A phenylalanine, set in a loop beside a group of β-strands, marked the site on the target, a Gp49 family protein from Acinetobacter. All structures and binding outcomes described here were computed, not measured.

Target sequence: MNQKFEKEIQDKSLNAPRLTPDHVESKVQAIRYLTGDVAPIFAHEDYFAKEDKSTPCLTICILTLENGFTVTGESACASPENFDKLIGQKLAYENALNKIWQLEGYLLKEQLYRTSKQIE

Starting 73-residue minibinder: GISPEEFADFRRKARERIAKLERQVPDPQDRDIAQQILQMAEARPNRDIAVLTYYLAIVVLVEGILEARLRSQ

In the starting model, binder helix 2 lay against the target's strands, with Q36 hydrogen-bonded to target T70 and T72. Helix 3 covered target L34, L58 and I60 and reached the loop phenylalanine, F42. Each mutant was compared with the best binder so far, termed the template, which changed only upon improvement.

L52Q+L56F+V62L, all in helix 3, was a predicted improvement and became the template. Binder F56 kept the leucine's contacts with target L34, T35, L58 and I60 and added V38. Binder Q52 settled against target L58, and position 62 stayed on target F42. The aromatic ring may have filled the hydrophobic patch better, but no mutation was tested alone.

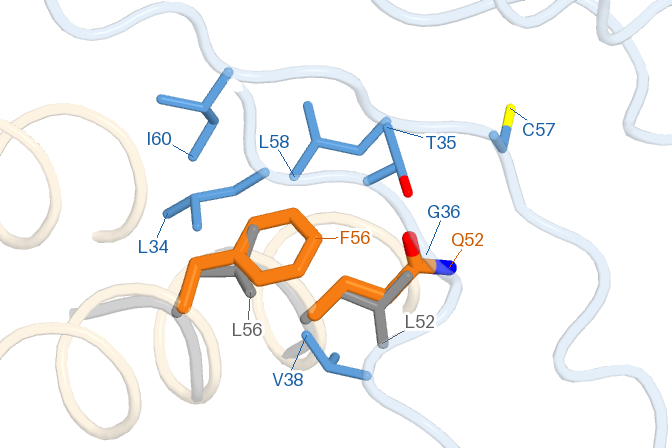
L56F and L52Q near target L34, V38, L58 and I60, with old side chains gray, new ones orange and target residues blue. The close-ups each come from a single predicted structure, whose polar contacts are dashed; the text goes by what most predictions agree on, which may be fewer bonds.

Owing to F10H, the modelled complex weakened. Neither residue at this helix 1 position touched the target steadily, but binder Y55 shifted from target F48 to A43 and Y47, suggesting an indirect effect.

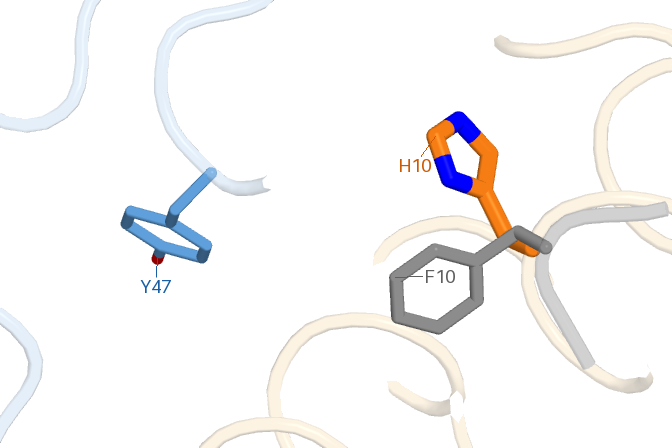
F10H beside target Y47.

K13N+I33V+F56Q was predicted to bind far more loosely than the template and could not be placed reliably. Binder K13 had made no lasting contact, whereas I33 had rested on target I62 and T70, and F56 on the hydrophobic patch. A polar amide on that patch was a plausible cause, though the shorter valine may have contributed.

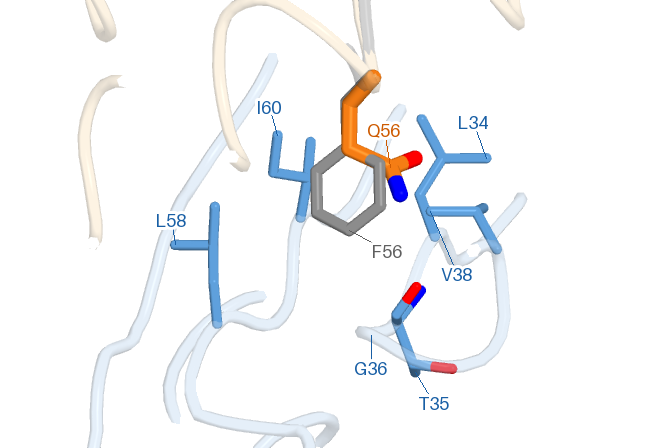
F56Q, overlaid on the template's pose, near target L34, V38, L58 and I60.

It seemed from the prediction that I49T+T53F+F56L bound far less strongly, again with no dependable binding mode. Binder I49 had only grazed target L58 and A76, while T53 had lain against that leucine. Because L56 had been accommodated in the starting design, crowding by F53 was a reasonable but unproven explanation.

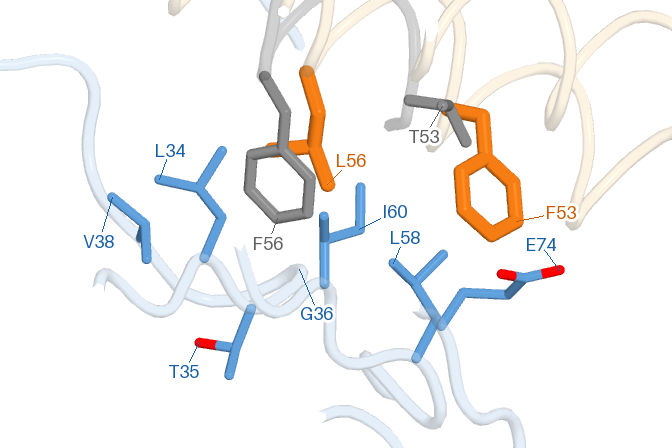
F56L and T53F near target L34, L58, I60 and E74.

T53A was a probable improvement in the model and was carried forward. Alanine only brushed target L58, but binder Q52 gained a hydrogen bond to that residue's backbone, while binder M40 lost contact with target T72 and G73. A small side chain may have let helix 3 seat better, consistent with the poor result of the F53 mutant.

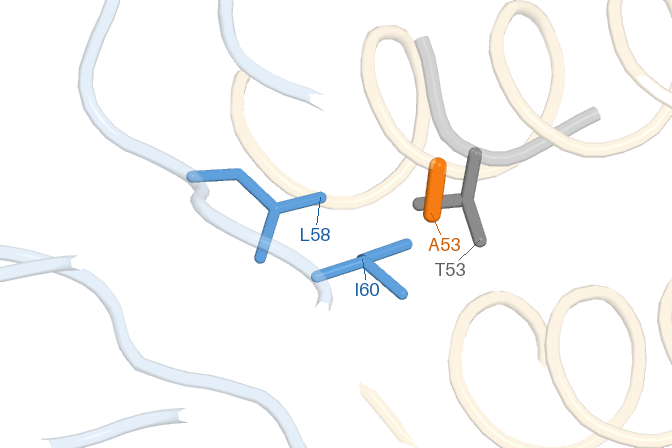
T53A beside target L58 and I60.

With L66Y, the computed complex stayed about as stable as before. Neither side chain, late in helix 3, engaged the target consistently.

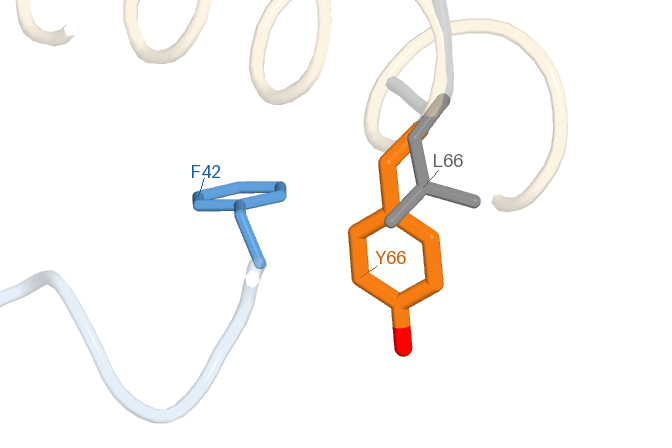
L66Y near target F42.

E6A+R44Y+F56M was predicted to be on par with the template. Binder position 6 made no steady contact, and loop position 44 was marginal before and after. M56 preserved the packing against target L34, T35, L58 and I60, suggesting that a long hydrophobic side chain could stand in for the ring.

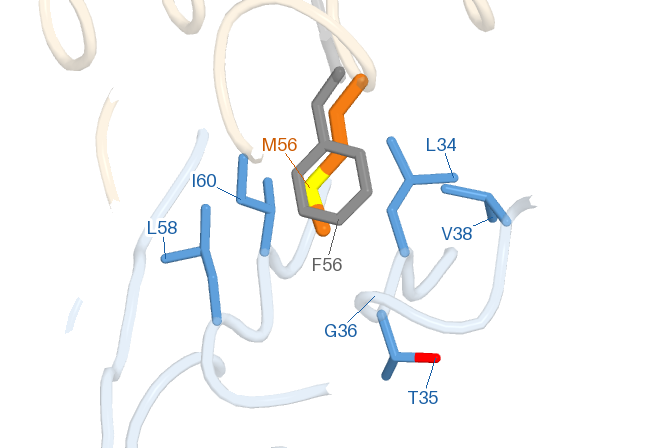
F56M among target L34, T35, L58 and I60.

It appeared that Q52W+F56V bound far less strongly in the model. Binder Q52 had hydrogen-bonded to the backbone of target T55 and L58; tryptophan gave this up and lay against target G36 and P56. V56 retained target L34 and I60 but no longer reached T35 or L58. Either loss could have mattered, and new contacts elsewhere evidently did not compensate.

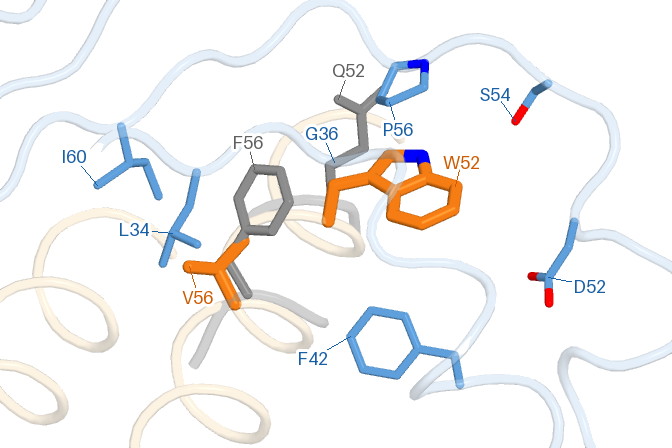
Q52W and F56V near target L34, G36, P56 and I60.

Q36Y+Y55M+V59M was a large predicted impairment. Binder Q36 had bonded to both backbone and side chains of target T70 and T72, whereas tyrosine bonded to target E74 and K99. Binder M55 kept target F48, and M59 gained target L34 and F42. The likeliest cause was loss of the glutamine amide, whose donor and acceptor groups suit an exposed strand, although it was not isolated.

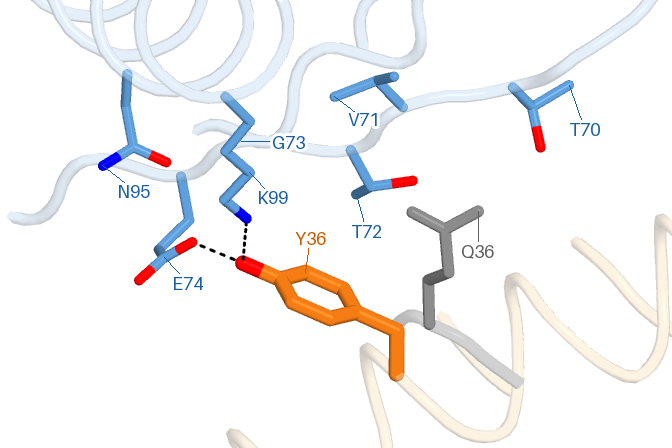
Q36Y near target T70, T72, E74 and K99.

After Q52R+L62A, the modelled complex held about as well as before. Binder R52 traded backbone hydrogen bonds and packing for a salt bridge with target D52. Binder A62 lost target F42, which binder I58 picked up, and binder E6 paired with target K50. Gains and losses may have cancelled.

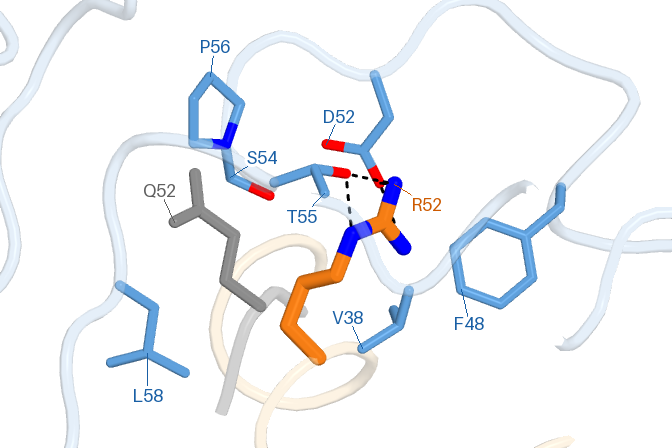
Q52R near target D52, T55 and L58.

Q29N+I58D was expected to bind more loosely than the template. Binder N29 preserved the contacts with target G68 and T70, and D58 gained a hydrogen bond to target Y47 where isoleucine had lacked a steady partner. The contacts did not explain the decline, though a carboxylate near the target's aromatic residues may have been costly to desolvate.

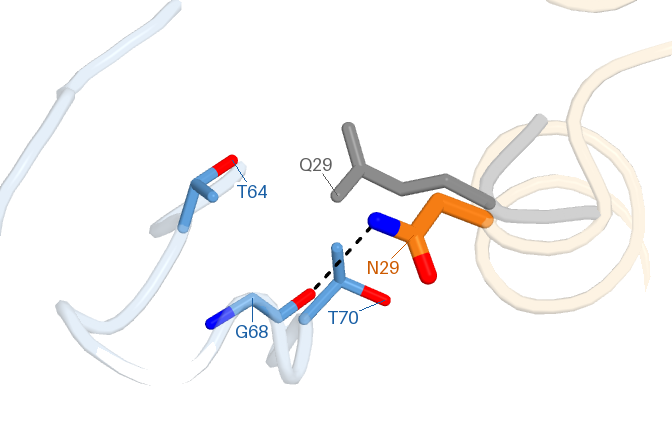
Q29N beside target T64, G68 and T70.

It seemed from the model that L62E bound about as strongly as the template. Glutamate kept the leucine's contact with target F42 and added P40 and I41, including a hydrogen bond to the I41 backbone. The cost of partly burying a charge may have offset these additions.

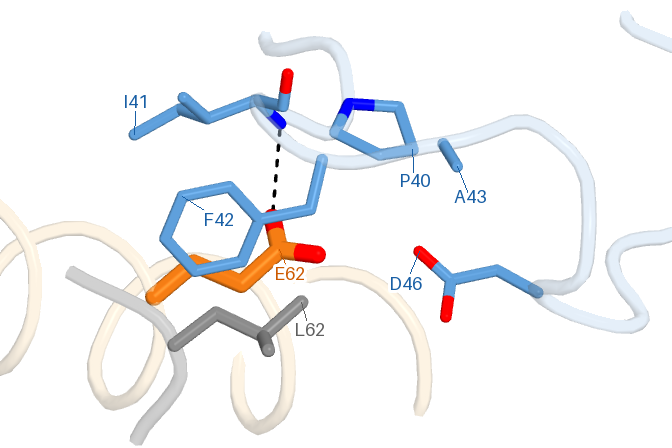
L62E beside target P40, I41 and F42.

I37K+Y55F was a large computed impairment, leaving the binder without a credible placement. Binder I37 had touched target I60, and Y55 target F48. Putting a charge against hydrophobic I60 seemed more disruptive than removing a hydroxyl, but the two were not separated.

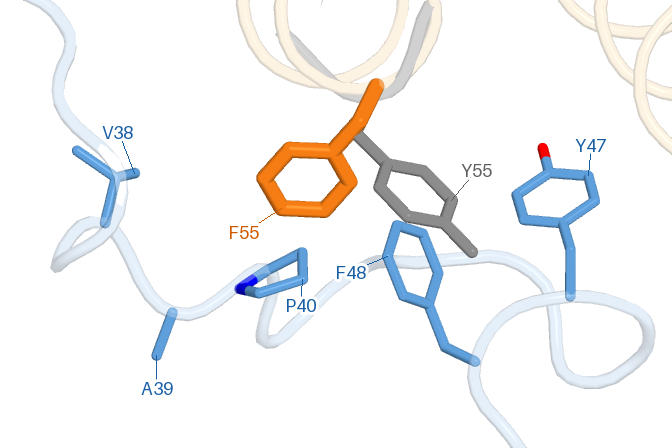
Y55F, overlaid on the template's pose, near target V38, Y47 and F48.

Owing to E6R+Y55K, the predicted complex strengthened, and both mutations entered the template. Position 6 still had no steady partner. Binder K55 left target F48, lay along V38 and hydrogen-bonded to the K50 backbone, while binder R17 took up contact with F48. Lysine's aliphatic stem and polar tip plausibly suited this loop, although a contribution from R6 could not be excluded.

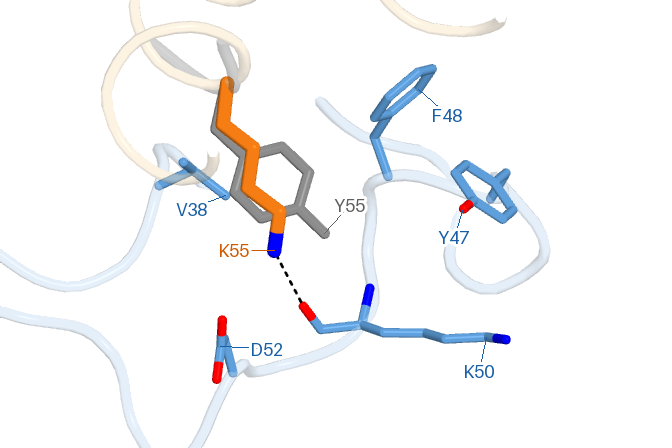
Y55K among target V38, F48 and K50.

M40R was computed to bind more loosely than the template. Methionine had rested on target I60 and E74. Arginine gained hydrogen bonds to target T72 and a salt bridge with E74, but left I60 and approached the like-charged K99. Binder R17 also lost target D46 and F48. These costs apparently outweighed the new polar contacts.

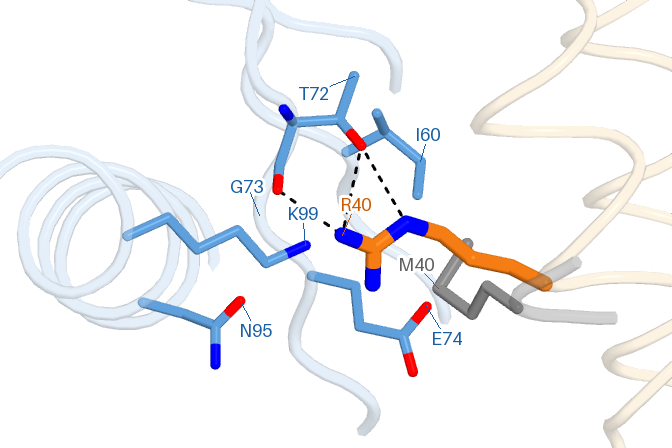
M40R near target I60, T72, E74 and K99.

I37L appeared in the prediction to bind about as strongly as the template. Both isomers touched target I60, suggesting that hydrophobicity mattered more here than branching.

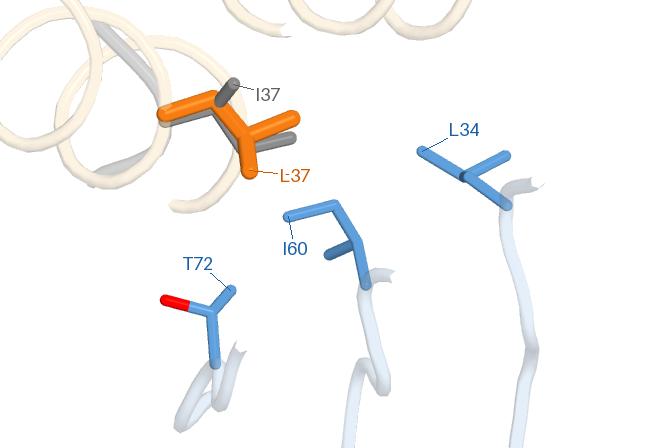
I37L beside target L34, I60 and T72.

The best design carried E6R+L52Q+T53A+Y55K+L56F+V62L and was predicted to bind far better than the starting binder.

Final sequence: GISPERFADFRRKARERIAKLERQVPDPQDRDIAQQILQMAEARPNRDIAVQAYKFAIVVLLEGILEARLRSQ

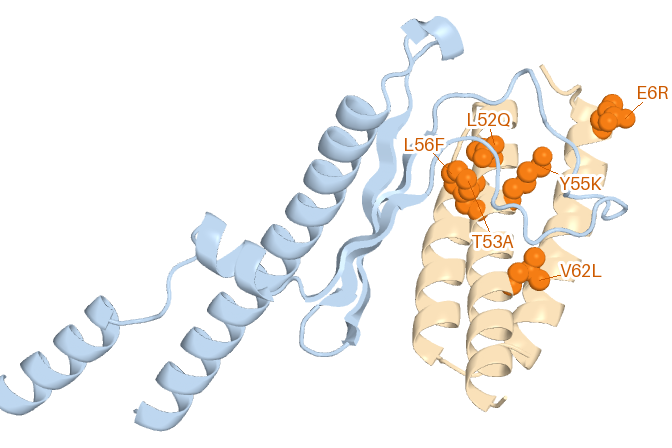
The final complex, with the target pale blue, the binder pale orange and side chains differing from the start as orange spheres.

Overall, the predictions favored hydrophobic cover for target L34, L58, I60 and I62: phenylalanine or methionine at binder position 56, isoleucine or leucine at 37, and the retained I33 and M40, with a small alanine at 53. Around this core they favored polar side chains able to reach the target backbone, namely Q36, Q29 and K55, with glutamine or arginine at 52. In the final model, binder F10, K13, A14 and R17 also met the target's D46–F48 loop, I58 and V59 covered target F42, and R44 and E63 formed salt bridges with target E74 and R32, respectively. Binder positions 62 and 66 were tolerant. The predictions disfavored histidine at 10 and arginine at 40 and, less certainly because the mutations came in combination, tyrosine at 36, lysine at 37, aspartate at 58, bulky aromatics at 52 or 53, and a short or polar side chain at 56.